Designing an antibody against a deazaflavin-dependent oxidoreductase

The target is a nitroreductase family deazaflavin-dependent oxidoreductase from Actinomycetota, possibly one domain of a longer protein. The site is an arginine-rich surface formed by a loop between strands and a nearby helix.

Target sequence: MVEQPDVTRWLSRARKRVRLPQGNAVVLAVLRSRAHRLLSGSAIELRYTGRRSGRQYVLPVQYADAGDSLVVRPQHWQYATWWRNFRTPQPVTVRLAGQLREGTARVVKPDDPQWGPARQGYVRRWPRSARSGPGPLVVISLRS

Starting antibody Fv: VH: QVQLVESGPGRVKPSQTLSLTCTVSGDSVNSENYFWNWIRQPAGKELEWIGRIYGDGDTKYNPSLKSRVTISVDRSKNEFSLTLNSVTAADTAVYFCGRDSDDDEFDYWGQGTLVTVSS VL: AIQMTQSPSTLSASVGDRVTITCRASQDIYDLLAWYQQKPGKAPKLLIYDADELESGVPTRFSGSGSGTEFTLTISSLQPDDFASYYCQQPRRMPTFGRGTKVEIK

Predicted starting complex, target first:
């Protein structure tokens, strides 16, 4: 039903590391448009600064609204590398339901006490994700 | 799998221009995901980063070399190149090409090519 | 530029020894530190990334620790294949490398 905007989905069979696949441009265009409601219940535009180079990046990601935060589960996290940028908490801008919001993104690994609650929030929105083994989550705390 | 191979002359005379090419297989030099780097190592000395070119063609150079360095890409051959002007004996080193990104360290390196600057 | 001070510059050890190499950054680099092994005439090989993450295919006797400005590479039981030079590297803004540590037979 809902498309999952995961940067590595197309290449999982090839087992290549991919940061920003080309299909993301179409998803971003929809999220930025008046038609954003087609996708904005399922996906956000995530804008961030590369922790090493300082370059700006933009990608769409599937998310769950957990009330005080947004939770993103990187699909194919062994091969997709973008989430590593948030092993140190980083400022981000998200486009949530058409509106730009500022926040902080951080990685929550399975050994973190916050992993269980964050995963539960994600699985509530995306029940099929319960089939996946443990992996890192990206938790985005939005500013008021 | 990704493979990087350096090529170019092994000897360059002082004051001339050093030119090297890195041929990439298993990935595209135009990939938005990766940075394409040149690194060198004089004999018995530390590694020195020379510069990089990004998938969009933008470049960044080591300030100590910036006035002499150009890095460029040839999309049709899937290659990126190093040009270092006005070389001296201090530029004698093994030259490596390498790939990294904001997410990854230098996970793929070429085997290296020795460039000697001598008369 | 962020300076990387690596110590010791040379380390003599025997097979089976626990070996520790340290690296200090002149500024906070969080966990953004890599360790490389280099043998003569070869390209460096990535061992550890993000201070404590083991690269695929690297033996578990290698481990990394640290954050901020102080970092350590540990080889829990030195093997004959481990006699090499080791470099730390930080990637922030402009990548910089430590001067290296040569691990030699005692």
């Amino acid at each position: 039903m809902v498309e999952q905007p995961d940067v590595t989905r197309w290449l999982s069979r090839a087992r290549k590391r991919v940061r920003l696949p080309q299909g993301n441009a179409v998803v971003l265009a929809v999220l930025r448009s008046r038609a954003h409601r087609l996708l904005s219940g399922s996906a956000i535009e995530l804008r961030y600064t590369g922790r090493r180079s300082g370059r700006q990046y933009v990608l769409p990601v599937q998310y769950a609204d957990a009330g005080d935060s947004l939770v993103v589960r990187p699909q194919h996290w062994q091969y997709a590398t973008w989430w590593r940028n948030f092993r140190t908490p980083q400022p981000v801008t998200v486009r949530l339901a058409g509106q730009l919001r500022e926040g902080t993104a951080r990685v929550v690994k399975p050994d973190d006490p916050q992993w269980g609650p964050a995963r539960q929030g994600y699985v509530r929105r995306w029940p099929r994700s319960a089939r996946s083994g443990p992996g890192p989550l990206v938790v985005i705390s939005l500013r008021s | 799998q990704v493979q990087l191979v350096e090529s170019g002359p092994g000897r360059v005379k002082p004051s001339q221009t050093l030119s090297l090419t890195c041929t990439v297989s298993g990935d595209s030099v135009n990939s938005e995901n990766y940075f394409w780097n040149w690194i060198r190592q004089p004999a018995g000395k530390e590694l020195e980063w020379i510069g990089r070119i990004y998938g969009d063609g933008d470049t960044k150079y080591n300030p100590s070399l910036k006035s002499r360095v150009t890095i460029s890409v040839d999309r049709s051959k899937n290659e990126f190149s190093l040009t270092l002007n006005s070389v001296t004996a201090a530029d004698t080193a093994v030259y490596f090409c390498g790939r990294d990104s904001d997410d990854d360290e230098f996970d793929y390196w070429g085997q290296g090519t020795l460039v000697t600057v001598s008369s | 530029a962020i300076q990387m001070t690596q110590s010791p510059s040379t380390l003599s050890a025997s097979v089976g020894d626990r070996v520790t190499i340290t690296c200090r950054a002149s500024q906070d680099i969080y966990d953004l530190l890599a360790w490389y092994q280099q043998k003569p005439g070869k390209a460096p090989k990535l061992l550890i990334y993000d201070a404590d993450e083991l690269e695929s295919g690297v033996p578990t006797r290698f481990s990394g620790s640290g954050s901020g400005t102080e970092f350590t590479l540990t080889i829990s039981s030195l093997q004959p294949d481990d006699f090499a030079s080791y470099y730390c590297q930080q990637p922030r803004r402009m990548p910089t490398f430590g001067r290296g540590t040569k691990v030699e037979i005692k």

Numbering runs sequentially along each chain. Antibody residues are labelled heavy or light, and all others belong to the target. Every structure and binding effect here is a computed estimate that experiments would have to confirm. Each variant is made from, and compared with, the best design so far, called the working design.

We begin in CDR-H3 with heavy Asp103 to Asn and heavy Asp104 to Phe. Heavy Asp103 forms a salt bridge with target Arg19 and hydrogen bonds to Thr81 and the Trp82 backbone, while heavy Asp104 pairs with Arg17 and Arg84. Together the substitutions are predicted to weaken binding. No reliable complex emerges, so lost charge and added bulk are only possible explanations.

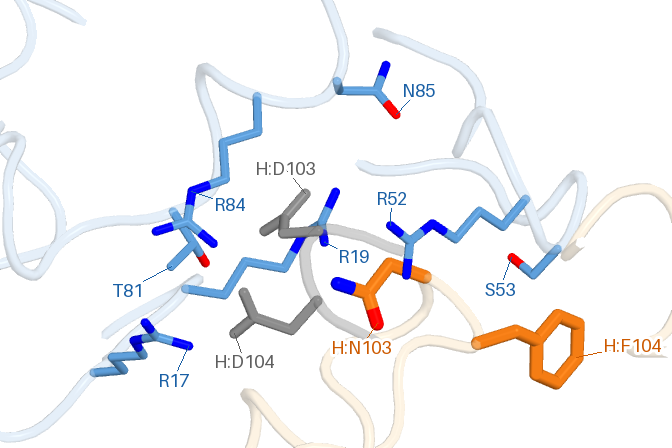
Heavy Asp103 to Asn and Asp104 to Phe, laid onto the earlier pose near target Arg19, Thr81 and Arg84, with old side chains gray, new ones orange and target residues blue. These views use one predicted model apiece and draw its polar contacts as dashes; a bond that most other predictions lack is treated as absent in the text.

Light Pro91, which rests against target Arg52, is changed to Ser. Predicted binding weakens. The antibody's placement becomes uncertain, leaving no contacts to explain why.

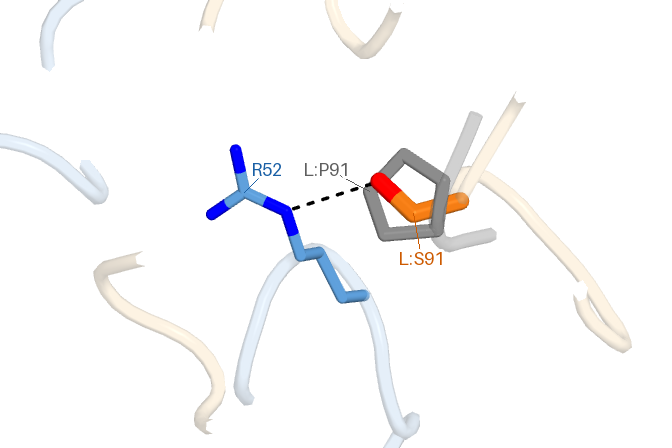
Light Pro91 to Ser beside target Arg52.

Next comes heavy Asp102 to Ser. The aspartate hydrogen bonds to the backbone of target Arg52 and Ser53 and to the side chains of Ser53 and Tyr57. This substitution is predicted to weaken binding greatly. The model finds no dependable pose, plausibly because a short, neutral hydroxyl cannot replace a carboxylate that accepts hydrogen bonds from several directions.

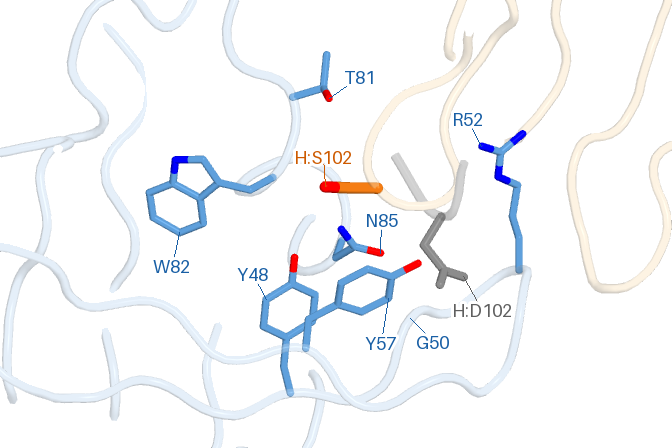
Heavy Asp102 to Ser among target Gly50, Arg52 and Tyr57.

The following variant combines heavy Asp58 to Thr, heavy Glu105 to Pro, light Glu53 to Asp and light Pro91 to Ser. The acids pair, respectively, with target Arg55, with Arg52, and with Arg87 and Lys109, and light Pro91 lies against Arg52. The set is predicted to strengthen binding and becomes the working design.

In a shifted pose, heavy Thr58 hydrogen bonds to Arg55, heavy Pro105 only grazes Arg52, light Asp53 keeps Arg87, and light Ser91 hydrogen bonds to Arg52. Heavy Asp102 also gains backbone hydrogen bonds with Arg51 and Arg52. No single substitution can take the credit. Notice that light Ser91 was unfavorable alone, so its effect may depend on its neighbors.

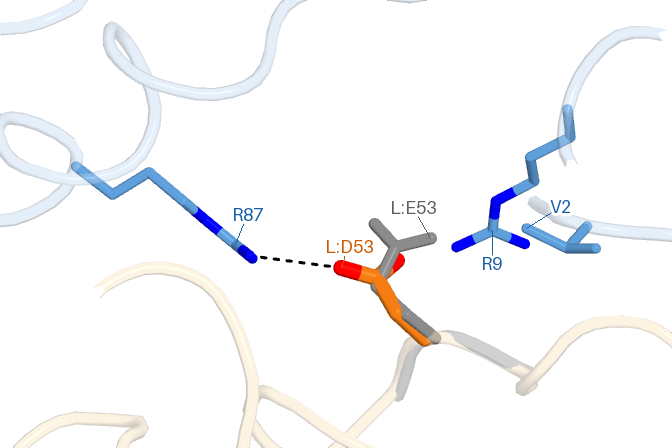
Light Glu53 to Asp near target Arg87, with the old binder laid onto the new pose.

Now take heavy Asn33 to Lys with heavy Asp104 to Ile. At this stage the asparagine has no stable contact, and the aspartate bridges to target Lys16 and Arg84. Binding is predicted to strengthen, and both substitutions are carried forward. The pose moves again, with heavy Lys33 just reaching Thr81 and heavy Ile104 brushing Arg52. Light Asp53 picks up Arg84, and light Asp50 settles against Arg87. The benefit may therefore lie in how the light chain is seated.

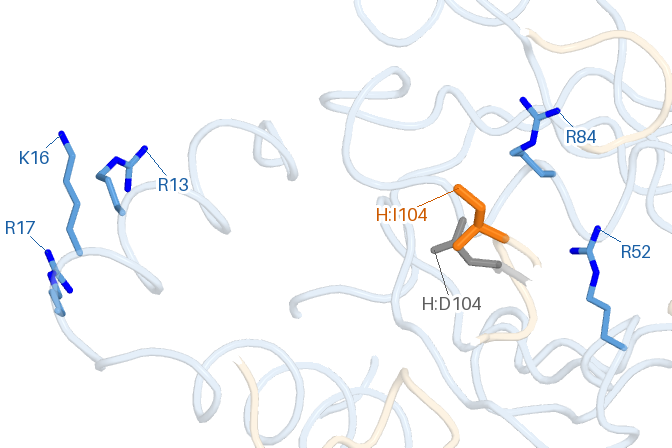
Heavy Asp104 to Ile near target Lys16, Arg52 and Arg84.

Heavy Asp103 now touches target Thr81 and makes a backbone hydrogen bond to Arg51. Changing it to Gly is predicted to strengthen binding, giving a new working design. The glycine backbone bonds to both Arg51 and Arg52, and heavy Ile104 comes to rest on Thr81. Removing the side chain probably lets the loop fit closer to the target.

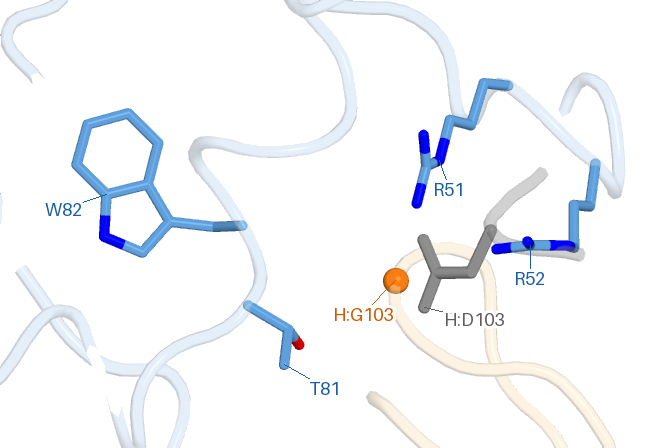
Heavy Asp103 to Gly near target Arg51, Arg52 and Thr81.

Consider heavy Tyr54 to Ser with light Tyr49 to Trp. The heavy tyrosine lies on target Ser53 and Arg55, and the light one packs against and hydrogen bonds to Arg84. The prediction is much weaker binding. Heavy Ser54 scarcely reaches Arg55, and light Trp49 keeps the packing without the hydrogen bond. Heavy Thr58 loses its bond to Arg55, and CDR-H3 loses backbone bonds to Arg51. Aromatic rings stack well on arginine, so the missing heavy ring is a likely contributor, though either substitution could be responsible.

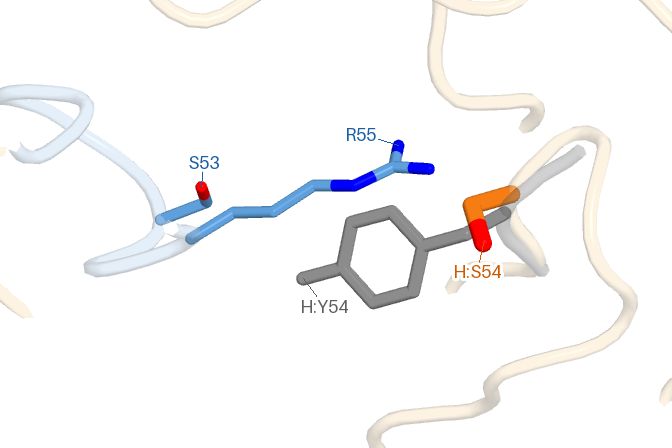
Heavy Tyr54 to Ser beside target Ser53 and Arg55.

Another variant joins heavy Tyr54 to Ser with heavy Lys60 to Leu, heavy Asp102 to Asn and light Asp50 to Gly. Heavy Tyr54 covers target Ser53 and Arg55, heavy Lys60 has no lasting contact, and heavy Asp102 grips the loop around Arg52. Light Asp50 pairs with Arg51, Arg52, Arg84 and Arg87. Predicted binding weakens sharply. No trustworthy arrangement is found, perhaps because central carboxylates and a ring disappear at once.

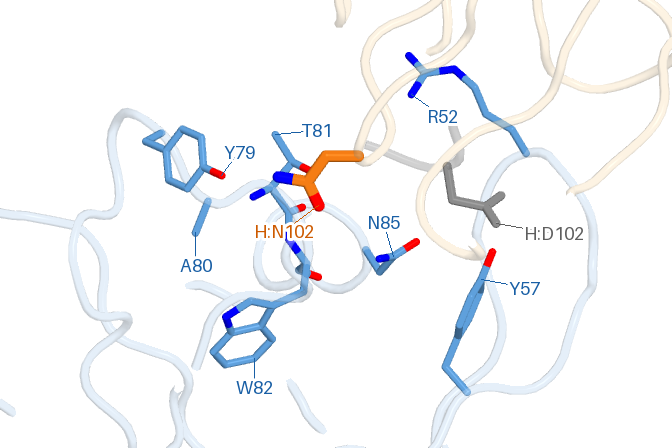
Heavy Asp102 to Asn, laid onto the earlier pose near target Arg52, Tyr57 and Thr81.

We turn to heavy Phe35 to Met, Gly55 to Ala, Asp100 to Asn and Gly103 to Asn. Heavy Phe35 contacts target Ser53 and Arg55, and heavy Gly103 bonds to Arg51 and Arg52. The other positions make no consistent contact. This combination is predicted to weaken binding. Heavy Met35 keeps only Ser53, while heavy Asn103 trades the backbone bonds for Thr81, which heavy Ile104 no longer touches. That suggests crowding at heavy 103, although the variant does not isolate it.

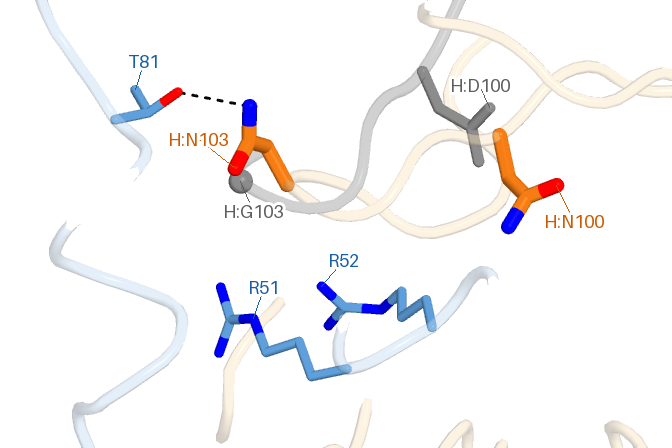
Heavy Gly103 to Asn and Asp100 to Asn near target Arg51, Arg52 and Thr81.

Heavy Asp56 to Glu and light Asp31 to Glu lengthen acids that pair with target Arg55 and Arg87, respectively. Much weaker binding is predicted. Heavy Glu56 loses steady contact, and heavy Thr58 also lets go of Arg55. Light Glu31 moves its salt bridge to Arg51 and hydrogen bonds to Thr88. The charges are unchanged, so reach and geometry appear to matter.

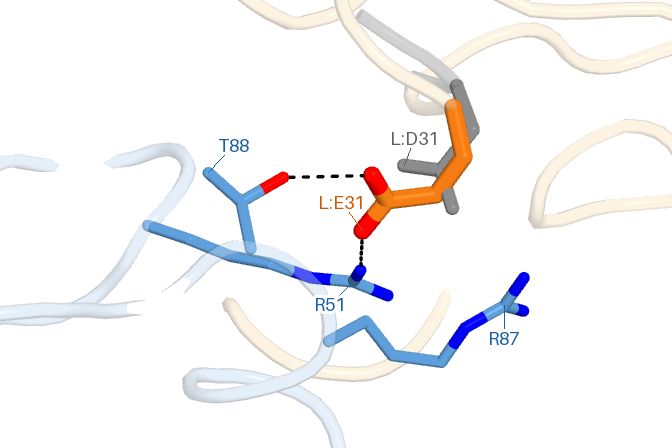
Light Asp31 to Glu near target Arg51, Arg87 and Thr88.

Heavy Phe35 to Met returns, now with heavy Gly103 to Ala. As before, the ring lies on target Ser53 and Arg55, and the glycine bonds to Arg51 and Arg52. Predicted binding is about the same, and neither substitution is kept. Heavy Met35 touches Arg52 and Ser53, while heavy Ala103 retains the Arg52 backbone bond and meets Thr81. A methyl group seems tolerable here.

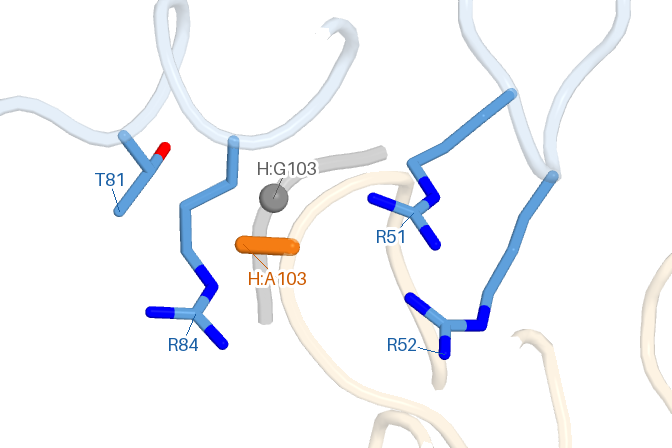
Heavy Gly103 to Ala near target Arg51, Arg52 and Thr81.

Next, heavy Phe35 to Leu replaces the ring on target Ser53 and Arg55, and heavy Pro105 to Glu restores the starting residue where proline skims Arg52. The pair is predicted to weaken binding severely. The complex cannot be modelled with confidence. Branched leucine may fit poorly, or the loop may now rely on proline's rigidity.

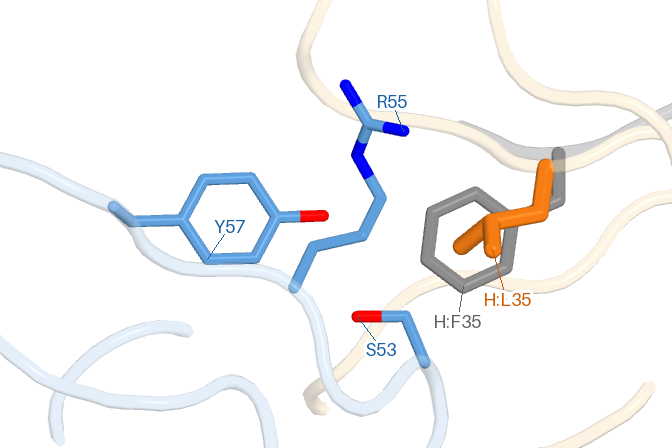
Heavy Phe35 to Leu near target Ser53, Arg55 and Tyr57.

Light Tyr30 makes only glancing contact with target Thr88. Changing it to Gln leaves predicted binding essentially unchanged, and the tyrosine stays. The glutamine packs on Thr88 and light Asp31 gains a salt bridge to Arg51, but CDR-H3 loses backbone bonds to that arginine. These shifts may offset one another.

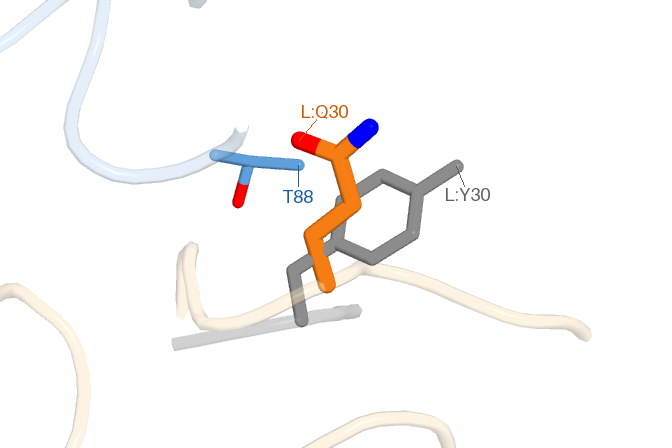
Light Tyr30 to Gln beside target Thr88.

Heavy Phe35 to Tyr is paired with light Leu32 to Gln. The phenylalanine touches target Ser53 and Arg55, and the leucine rests on Arg51 and Arg52. Little change in binding is predicted, so the working design stands. The pose is different, however, with heavy Tyr35 on Pro134 and light Gln32 against Arg84 and the Gln78 backbone. The result therefore says little about how these residues suit the previous pose.

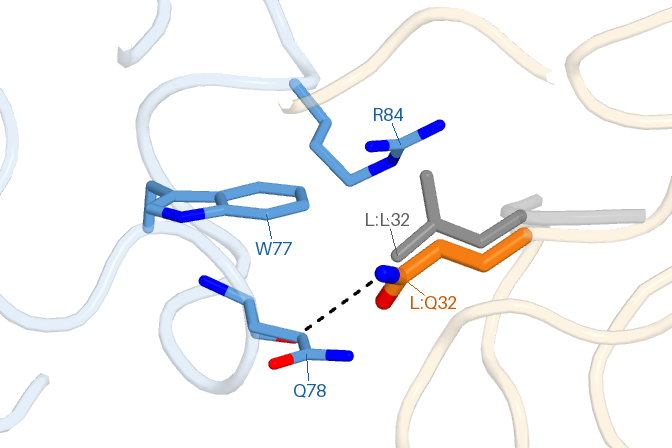
Light Leu32 to Gln near target Trp77, Gln78 and Arg84, with the old binder laid onto the new pose.

Heavy Tyr54 to Phe removes the hydroxyl from the ring lying on target Ser53 and Arg55. Binding is predicted to hold level, and the substitution is not adopted. Phenylalanine still packs on Arg55, suggesting that the ring matters more than the hydroxyl.

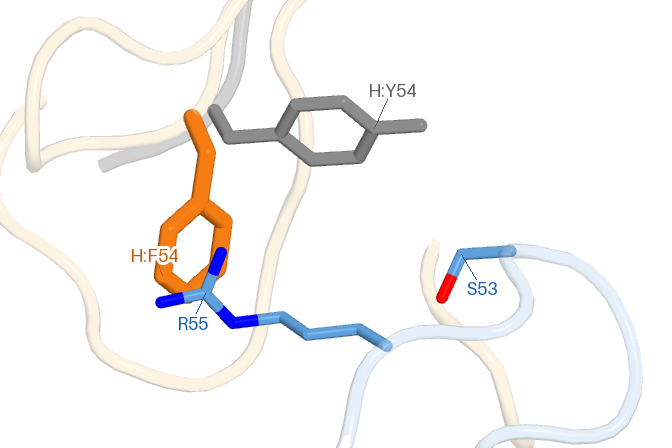
Heavy Tyr54 to Phe beside target Ser53 and Arg55.

The best design overall carries heavy Lys33, Thr58, Gly103, Ile104 and Pro105 with light Asp53 and Ser91. Its interface is modelled with confidence, and it is predicted to bind far more strongly than the starting antibody.

Final sequence: VH: QVQLVESGPGRVKPSQTLSLTCTVSGDSVNSEKYFWNWIRQPAGKELEWIGRIYGDGTTKYNPSLKSRVTISVDRSKNEFSLTLNSVTAADTAVYFCGRDSDGIPFDYWGQGTLVTVSS VL: AIQMTQSPSTLSASVGDRVTITCRASQDIYDLLAWYQQKPGKAPKLLIYDADDLESGVPTRFSGSGSGTEFTLTISSLQPDDFASYYCQQSRRMPTFGRGTKVEIK

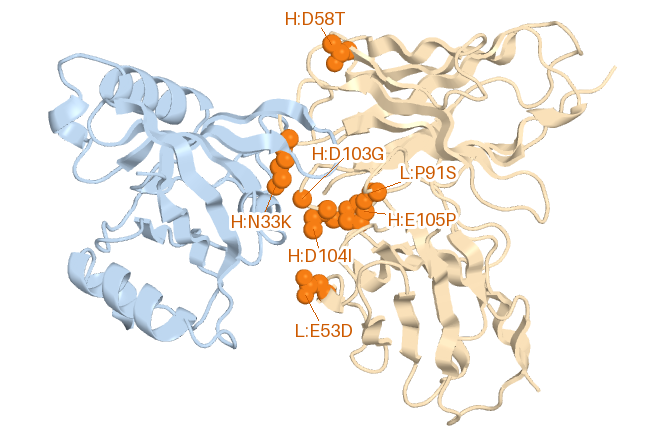
The final complex, with the target pale blue, the binder pale orange and side chains that differ from the start as orange spheres.

What does this target want? The predictions favor an aspartate at heavy 102, hydrogen bonded into the target loop around Arg52, followed by a very small residue at heavy 103, preferably glycine. Target Arg55 is best met by an aromatic ring at heavy 54 and a short acid at heavy 56, supported by heavy Phe35 and Thr58. On the light chain, aspartates at 31, 50, 52 and 53 gather around target Arg87, with light Asp50 also reaching Arg51, Arg52 and Arg84, and light Tyr49 lying on Arg84.

The predictions disfavor serine at heavy 102 and, on evidence from combined substitutions, losing the heavy 54 ring or lengthening heavy Asp56 and light Asp31. Negative charge alone is not enough on this basic surface, since the best design gives up the acids at heavy 58, 103, 104 and 105. The models favor well-placed carboxylates and a CDR-H3 backbone that can lie close to the target.